Researcher: The feature that stands out at this site is an arginine on a target helix, with binder acids facing it. The target is a heavy-metal-associated domain-containing protein from Allomuricauda, and the binder is an antibody Fv with a heavy chain (HC) and a light chain (LC), each numbered straight along its sequence.
Target sequence: MSFLSKNIVPDTRGRIFTTNAETMDDLAEIKRQLLKMKGIDDVTIDHKKYPKELVVRTNRMVSVENIQKEVGKLGFDILSKGIFAI
Starting design, HC and LC: VH: QVQLQQSGAEVMKPGASVKISCKGTGYTSKAHVVEWVKQRPGHGLERIGEIIVRVGTTNYNEKFRGKATFTADKSSKTAYMQLSSLTSEDSAVYYCARISFLTLAFAYWGQGTSVTVSS VL: DVLMTQTPLSLPVSLGDQASISCRSSQSLVYSNTNTYLEWYLQKPGQSPKLLIYKVSNLASGVPDRFSGSGSGTDFTLKISRVEAEDLGVYYCFQRKNRPETFGGGTKLEIK

Predicted complex (target, then binder):
């Protein structure tokens, strides 16, 4: 659905994103920046995947575009892999 | 091993500007986020802000906006902080620092740069 | 700004004593899922600060287990079970939840 493709709603499973950041240090900086966003509850890094993945959980609605903008401030890209962390 | 090497001590006159450097080595991060911390004698530690060396993006504690200006040289992984319109309040040791992925906390610190503003 | 208040400002001890340092934040540091990014640093004379504890209670690499951290919400404590000479210096708490991220005012651990 286009609303859920553009927005993360609270869900215990979280939302999976892929990123072109490759090192644990860069993934940690992405996590740190995302955790400062209003509504972000938790960020979990799955460094064993290619491309690298993050699971983002929220406690309110958060736009995917705002997450992409925050990661872009580090010079990386992040893309939603799906609507839910299925 | 991660190292942060800062430039040497500076003695400056009031009203001048000073630019201090922090060069990172041994760190695999492409973003290379460098954070700056001020320590005045008797006043403890204050975080000034950060620069993302890869892209030049900055974030300042509002208290230091207009006083501190961050720049960077991406190719040398060197961050710079310029302090303008120096007063005795700017006399301090200035540290650069970086987080580690294991802790998300300041695990790596430069050796500090002493800035002394004297008449 | 989140104010971080440390007590005491100075803590004189004898070697081998237990030491306890308090840090209180002006706002809750808990995320909604109970993660808390509260850190402790030690600065020895003439040295850069050194990370001791992250996320309230986790010891950083190389930190002896005589150090411990505890607390939640707004009230946090660093304890040293048996003070050694290498533990002397100034201890700072630091909050990483809210911009601007802020340090406590410091607690000087010193010999009586």
How does the starting design meet that arginine?

Modeller: It is target Arg32, and HC Glu35 and HC Glu50 both form salt bridges with it. Around it, HC CDR1 follows target Asp25 and Asp26, HC CDR2 reaches Leu74 to Phe76, and LC covers Leu35, Lys36 and Asp41. All of this is computed, the structures and the changes in binding alike; nothing here is measured.

Researcher: The first candidate pairs two substitutions, S29R in HC CDR1 and R99F in LC CDR3. HC Ser29 hydrogen-bonds to target Asp26. LC Arg99 hydrogen-bonds to target Gln33 and lies along Lys36, a like charge. Would this variant bind weaker than the working design, or stronger?

Modeller: Weaker, most likely, and by a wide margin. Neither new side chain settles into a reliable predicted position, and the pair can't show which substitution does the harm. The starting design remains the working design.

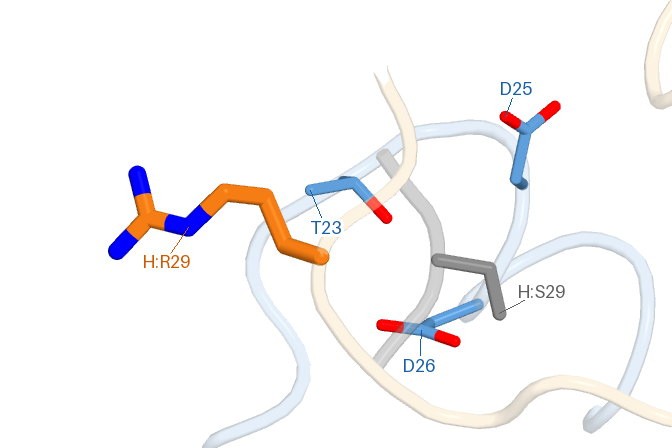
HC S29R modelled onto the earlier design's pose, with the old side chain in gray, the new one in orange and target Thr23, Asp25 and Asp26 in blue. Only one of the repeated predictions is pictured each time, with dashes for its possible hydrogen bonds; the text counts only contacts that most of the models share.

Researcher: Next is T28Y, one residue earlier in HC CDR1. HC Thr28 only grazes target Thr23. Where does the T28Y variant stand relative to the working design?

Modeller: Far behind the reference, by prediction. The tyrosine has no dependable modelled placement. It is much larger than threonine, so a lack of room is a plausible reason. The substitution is dropped.

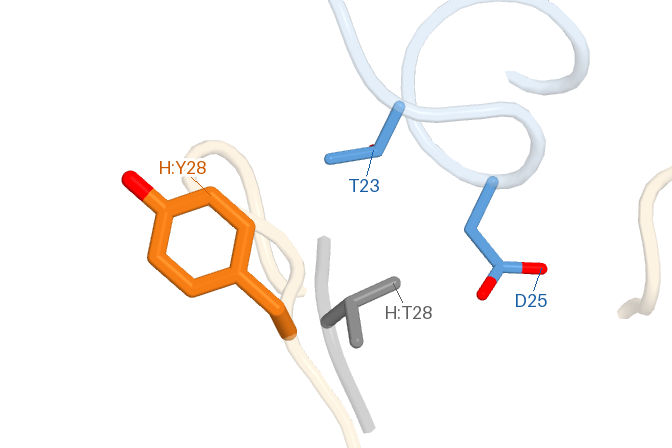
HC T28Y, with target Thr23 and Asp25.

Researcher: L104V is in HC CDR3, where HC Leu104 packs against target Ala28 and the side chain of Lys31. Does it compromise binding relative to the working design?

Modeller: Yes, the prediction is that it compromises it, plainly though not drastically. The valine's position is uncertain. Valine is smaller than leucine, so it probably covers less of this patch. Leucine stays.

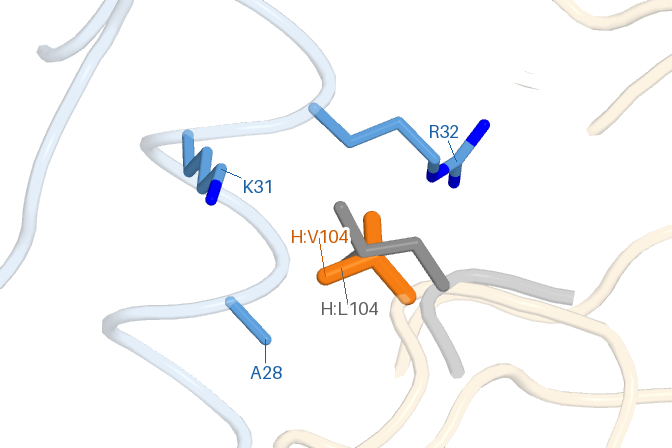
HC L104V, with target Ala28, Lys31 and Arg32.

Researcher: Another pair: A31Y in HC CDR1 with R99Q in LC CDR3. HC Ala31 makes a backbone hydrogen bond to target Asp26 and touches Phe76. LC Arg99 still has its contacts with Gln33 and Lys36. What is the pair likely to do to binding?

Modeller: Likely diminish it, and severely. Neither new residue is placed with confidence. Tyrosine is far bulkier than alanine and may not fit, but the two substitutions aren't separated, so the cause stays open. Neither is kept.

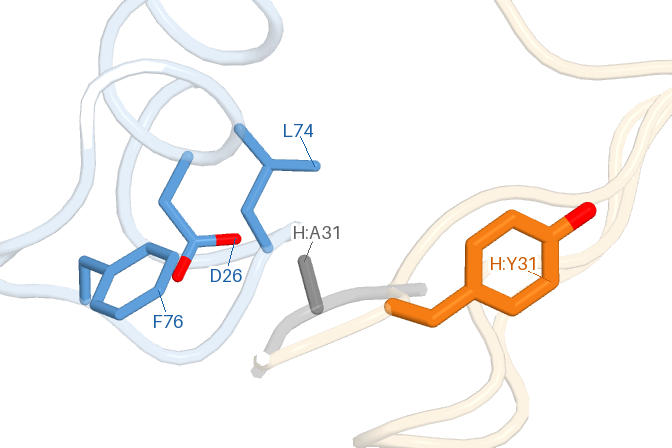
HC A31Y modelled onto the earlier design's pose, with target Asp26, Leu74 and Phe76.

Researcher: I99L, in HC CDR3, swaps one greasy residue for another. HC Ile99 packs on target Glu29 and Arg32. Would the variant bind weaker or stronger?

Modeller: Weaker, most likely, and again by a lot. The leucine has no trustworthy pose. The two residues are equally nonpolar, so polarity can't be the reason; side-chain shape may be, but the contacts don't settle it. Isoleucine stays.

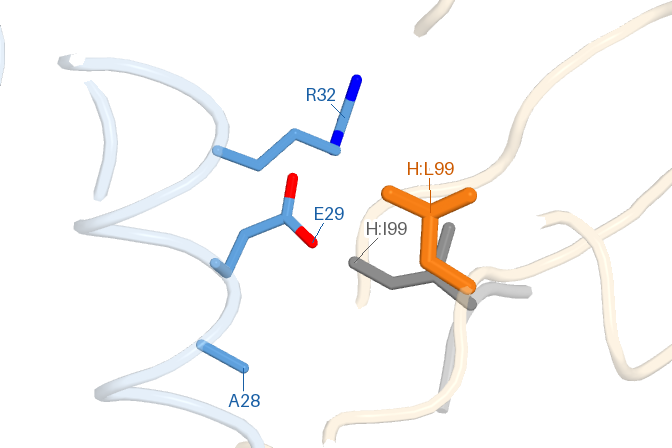
HC I99L, with target Ala28, Glu29 and Arg32.

Researcher: Now R99G alone in LC CDR3, which gives up the hydrogen bond to target Gln33 and the packing on Lys36. Where does it stand relative to the working design?

Modeller: Ahead of the reference, by prediction. LC Gly99 makes no lasting contact with the target, while HC Glu50 gains a salt bridge with Lys36. LC Asn33 loses its backbone hydrogen bond to Asp41 and its packing there. The likely benefit is removing a positive charge from beside Lys36. R99G is carried forward in the new working design.

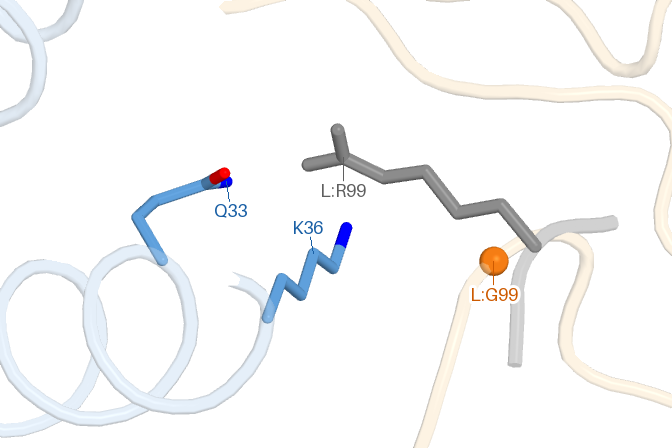
LC R99G, with target Gln33 and Lys36.

Researcher: The next candidate changes two tyrosines in LC CDR1, Y31F and Y37K. LC Tyr31 hydrogen-bonds to the backbone of target Leu35 and packs on Leu35, Ile40 and Asp41; LC Tyr37 packs on Leu35. Does the pair compromise binding?

Modeller: Yes, it is predicted to compromise it heavily. Neither replacement has a clear position. Phenylalanine lacks the hydroxyl needed for that hydrogen bond, and lysine puts a charge where a ring met leucine. Either could matter, and the pair doesn't say which. Both tyrosines stay.

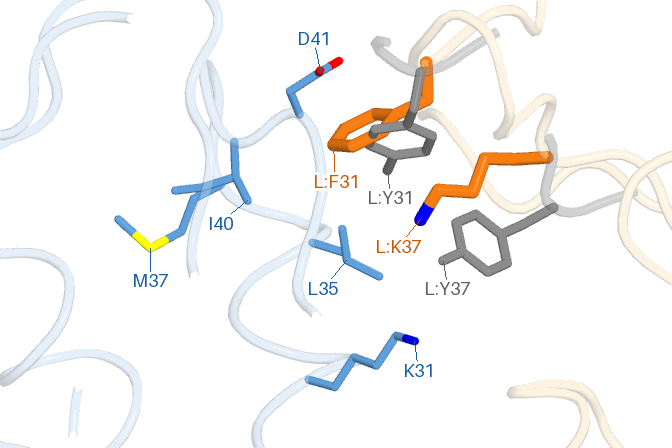
LC Y31F and Y37K, with target Lys31, Leu35, Met37, Ile40 and Asp41.

Researcher: E101K reverses a charge in LC CDR3, where LC Glu101 forms a salt bridge with target Lys36. What is it likely to do to binding?

Modeller: Likely diminish it, by a large step. The new lysine isn't confidently placed. An attraction to Lys36 is probably exchanged for a repulsion. Glutamate stays.

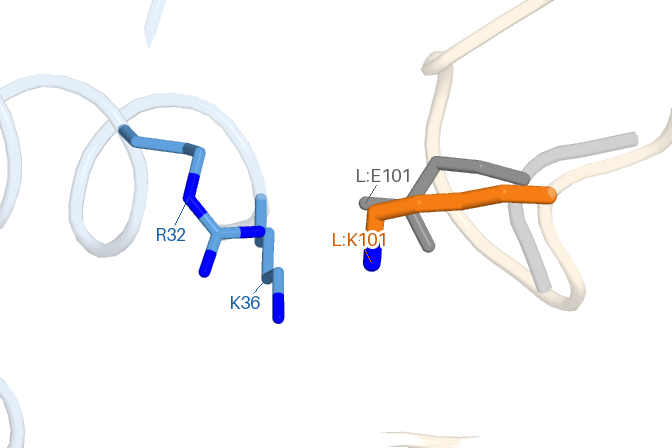
LC E101K, with target Arg32 and Lys36.

Researcher: T28S in HC CDR1 comes with Y31I in LC CDR1. HC Thr28 skims target Thr23 and Asp25, and LC Tyr31 has the contacts with Leu35, Ile40 and Asp41 already described. Weaker or stronger than the working design?

Modeller: Weaker, most likely, by a plain margin. HC Ser28 keeps the same slight contacts, but LC Ile31 now reaches only the edge of target Asn59. Hydrogen bonds from LC Ser32 to Asp41 and LC Asn33 to Asp42 also go. Isoleucine can't make tyrosine's hydrogen bond, which may contribute, though the pair leaves that unproven. Neither is adopted.

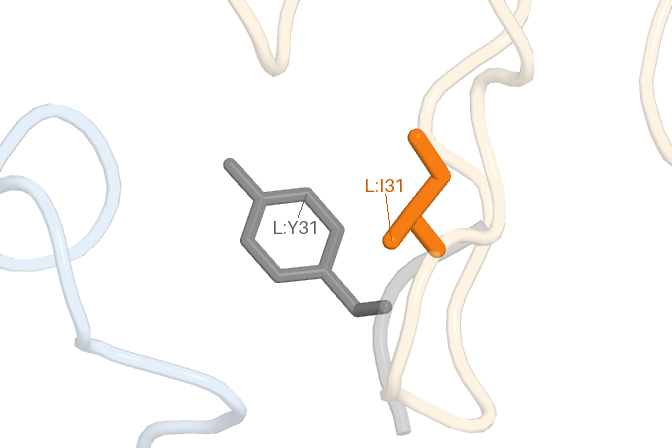
LC Y31I, with the old binder laid onto the new pose and no target residue close enough to be drawn.

Researcher: Two more in LC CDR1: N33E and N35Y. Both asparagines hydrogen-bond to target Asp42. Where does this variant stand?

Modeller: Far behind the reference, by prediction, despite new contacts. LC Tyr35 hydrogen-bonds to target Lys31 and Asp42 and packs on Leu35, while LC Tyr31 and LC Ser32 gain hydrogen bonds to the target's backbone. LC Glu33 merely brushes Asp41, and HC Glu50 loses its hydrogen bond to Gln33. An added acid near Asp41 and Asp42 is probably unwelcome, but the two substitutions aren't tested apart. Both asparagines stay.

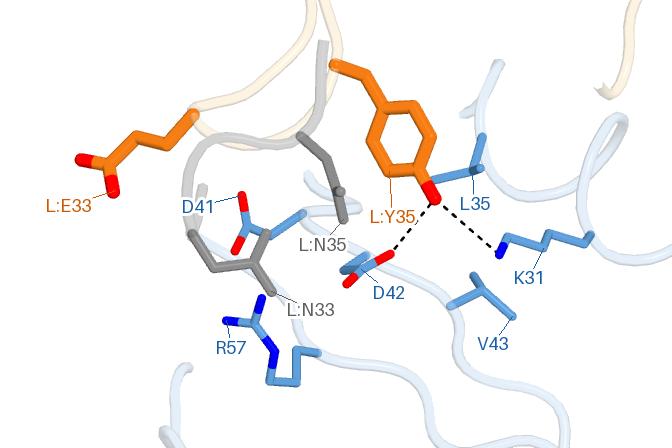
LC N35Y and N33E, with target Lys31, Leu35, Asp41, Asp42, Val43 and Arg57.

Researcher: S29R returns, this time alone and in the R99G background. HC Ser29 packs on target Asp25 and hydrogen-bonds to Asp26. Does it compromise binding?

Modeller: Yes, the predicted loss is large. So S29R is harmful by itself here, whatever R99F adds in the earlier pair. The arginine lacks a settled pose. A positive charge should suit these aspartates, so charge doesn't explain the loss; arginine's size might. Serine stays.

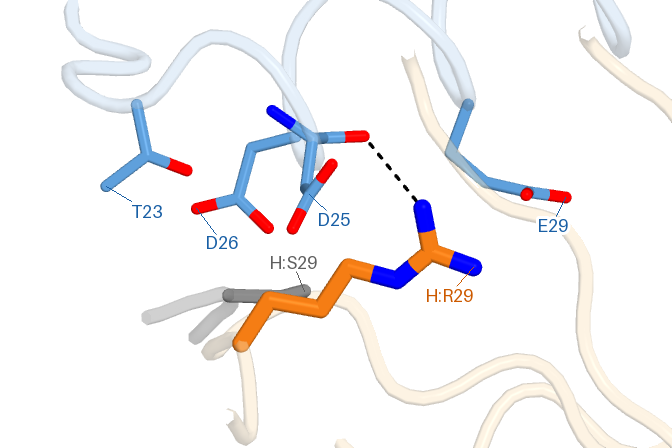
HC S29R, with target Thr23, Asp25, Asp26 and Glu29.

Researcher: And S29H, at the same serine with the same two aspartate contacts? What is it likely to do?

Modeller: Likely diminish binding, again greatly. Yet HC His29 is modelled packing on both aspartates and keeping the hydrogen bond to Asp26. HC Lys30 gains packing on Phe76 while HC Arg54 loses it. The contacts alone don't explain the drop. Histidine, like arginine, is bulkier than serine, so size remains the simplest guess. Serine stays.

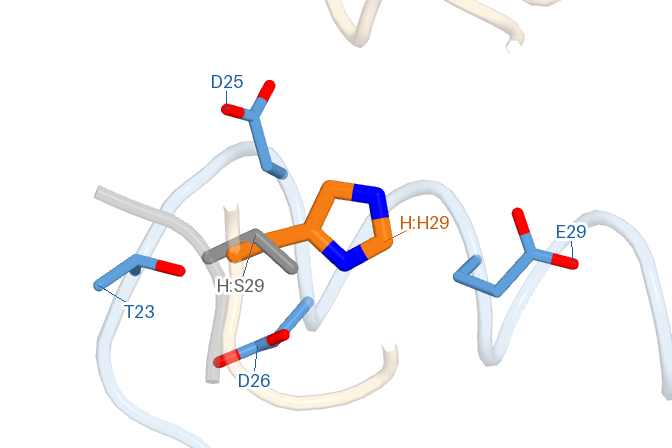
HC S29H, with target Thr23, Asp25, Asp26 and Glu29.

Researcher: E35R concerns the arginine we began with: HC Glu35, in CDR1, has its salt bridge with target Arg32. Weaker or stronger?

Modeller: Weaker, most likely, and far so. The new arginine has no reliable position. Placing it near Arg32 probably turns attraction into repulsion. Glutamate stays.

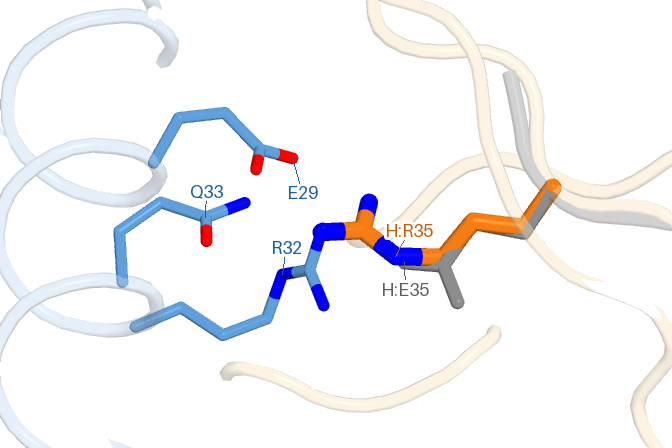
HC E35R modelled onto the earlier design's pose, with target Glu29, Arg32 and Gln33.

Researcher: V55T is in HC CDR2, where HC Val55 packs on target Leu74. Where does the variant stand?

Modeller: Well ahead of the reference, by prediction. HC Thr55 still packs on Leu74, now also on Lys73, and its side chain hydrogen-bonds to the Lys73 backbone. HC Thr57 loses its own bond there, while HC Lys30, HC Ala31 and HC Ile52 gain packing nearby. Threonine is about valine's size but adds a hydroxyl, which likely accounts for much of the gain. V55T joins R99G in the working design.

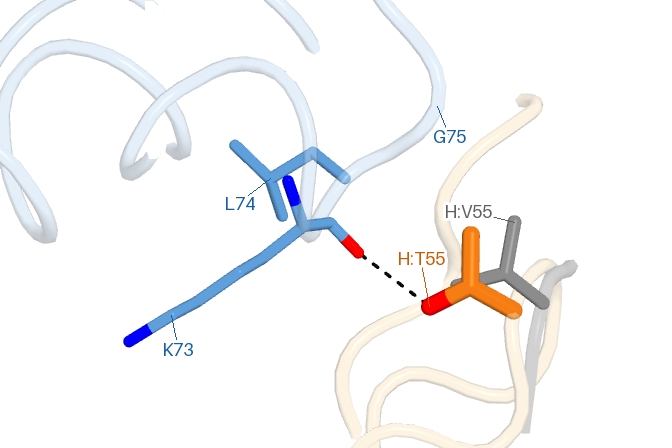
HC V55T, with target Lys73, Leu74 and Gly75.

Researcher: L104K goes back to HC CDR3, with HC Leu104 on target Ala28 and Lys31. Does it compromise binding?

Modeller: Yes, and the predicted loss is large. HC Lys104 touches the same two residues, and HC Thr28 even gains a hydrogen bond to Asp25, while HC Lys30 leaves Phe76. A positive charge beside Lys31 is the probable problem. Leucine stays.

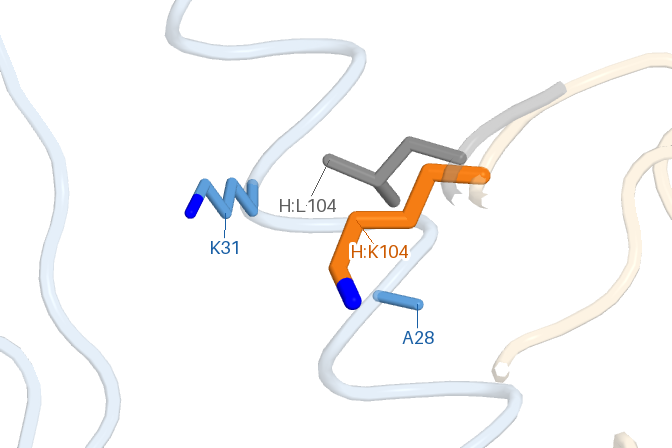
HC L104K, with target Ala28 and Lys31.

Researcher: Next, I52V in HC CDR2 with R96W in LC CDR3. HC Ile52 packs on target Lys73 and Leu74. LC Arg96 sits near Arg32, like charge to like. What is the pair likely to do?

Modeller: Likely enhance binding, by a plain step. HC Val52 keeps Leu74 but leaves Lys73. LC Trp96 packs over Arg32, Leu35 and Lys36. HC Arg98 gains a salt bridge with Glu29, though HC Glu50 loses its own with Arg32. Replacing a like charge with a broad aromatic plausibly helps, but the pair doesn't separate that from I52V. Both are carried forward.

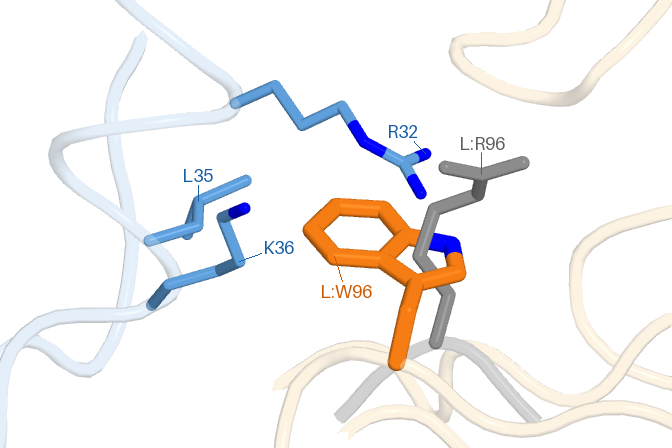
LC R96W, with target Arg32, Leu35 and Lys36.

Researcher: Two aromatic swaps in CDR3 loops: F101W in HC and W96F in LC. HC Phe101 packs on target Met24 and Asp25; LC Trp96 covers Arg32, Leu35 and Lys36. Weaker or stronger?

Modeller: Probably neither; the two are predicted to be roughly equal. HC Trp101 keeps both contacts. LC Phe96 keeps Arg32 and Leu35 but not Lys36. LC Tyr31 regains Leu35 and Asp41, while LC Thr34 and LC Lys97 lose contacts. Aromatic character is preserved at both positions, which may be why little changes. The working design stands.

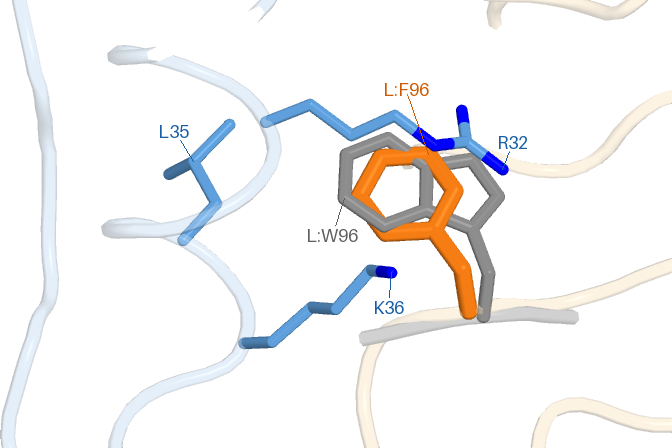
LC W96F, with target Arg32, Leu35 and Lys36.

Researcher: F101Y, then, at the same HC CDR3 position over Met24 and Asp25. Where does it stand?

Modeller: Level with the reference, by prediction. HC Tyr101 packs on the same two residues. The ring is kept, and the added hydroxyl finds no new partner. Phenylalanine stays.

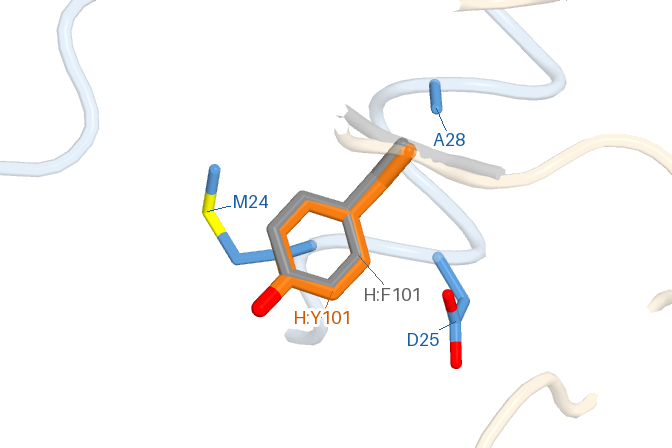
HC F101Y, with target Met24, Asp25 and Ala28.

Researcher: Which design is the overall best, and how does it compare with the start?

Modeller: It is the one carrying R99G, V55T, I52V and R96W, and it is predicted to bind far better than the start. Whether it binds in reality is unknown.
Final design, HC and LC: VH: QVQLQQSGAEVMKPGASVKISCKGTGYTSKAHVVEWVKQRPGHGLERIGEIVVRTGTTNYNEKFRGKATFTADKSSKTAYMQLSSLTSEDSAVYYCARISFLTLAFAYWGQGTSVTVSS VL: DVLMTQTPLSLPVSLGDQASISCRSSQSLVYSNTNTYLEWYLQKPGQSPKLLIYKVSNLASGVPDRFSGSGSGTDFTLKISRVEAEDLGVYYCFQWKNGPETFGGGTKLEIK

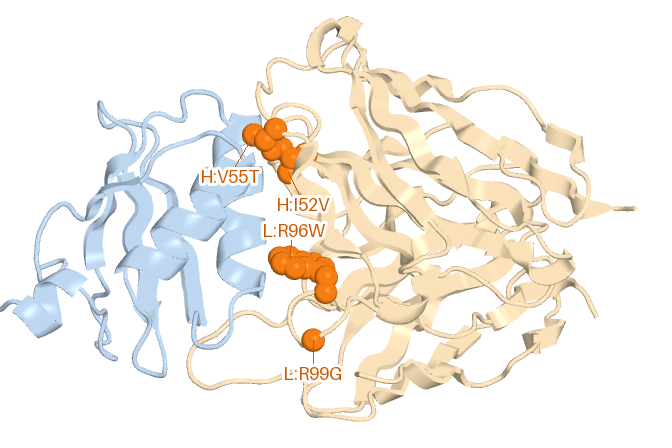
The whole final complex, with the target in pale blue, the binder in pale orange and the side chains that differ from the start as orange spheres.

Researcher: What does this target want from a binder, then?

Modeller: At the Asp25 and Asp26 end, the predictions favor a small residue at HC 29: serine outranks both arginine and histidine, even though the aspartates might seem to invite a positive charge. Tyrosine at HC 28 is also disfavored.

Along the helix, they favor nonpolar side chains of the right shape: isoleucine at HC 99 and leucine at HC 104. At HC 101 an aromatic serves, with tyrosine level with phenylalanine; tryptophan is level too, but only tested in a pair.

Around Arg32 and Lys36, charge matters most. Glutamate is favored over a basic residue at HC 35 and LC 101, and glycine over arginine at LC 99. An aromatic at LC 96 looks suitable, though tryptophan and phenylalanine there are each tested only alongside another substitution.

At the Lys73 and Leu74 edge, threonine at HC 55 is the clearest gain, meeting both the leucine and the backbone. Whether valine at HC 52 helps by itself is unresolved.

In LC CDR1, the tyrosines at 31 and 37 and the asparagines at 33 and 35 are best left alone for now, since every change there comes in a losing pair. Above all, avoid new positive charge beside Lys31, Arg32 or Lys36, and don't count contacts as proof: several candidates keep or gain them and are still predicted to bind worse.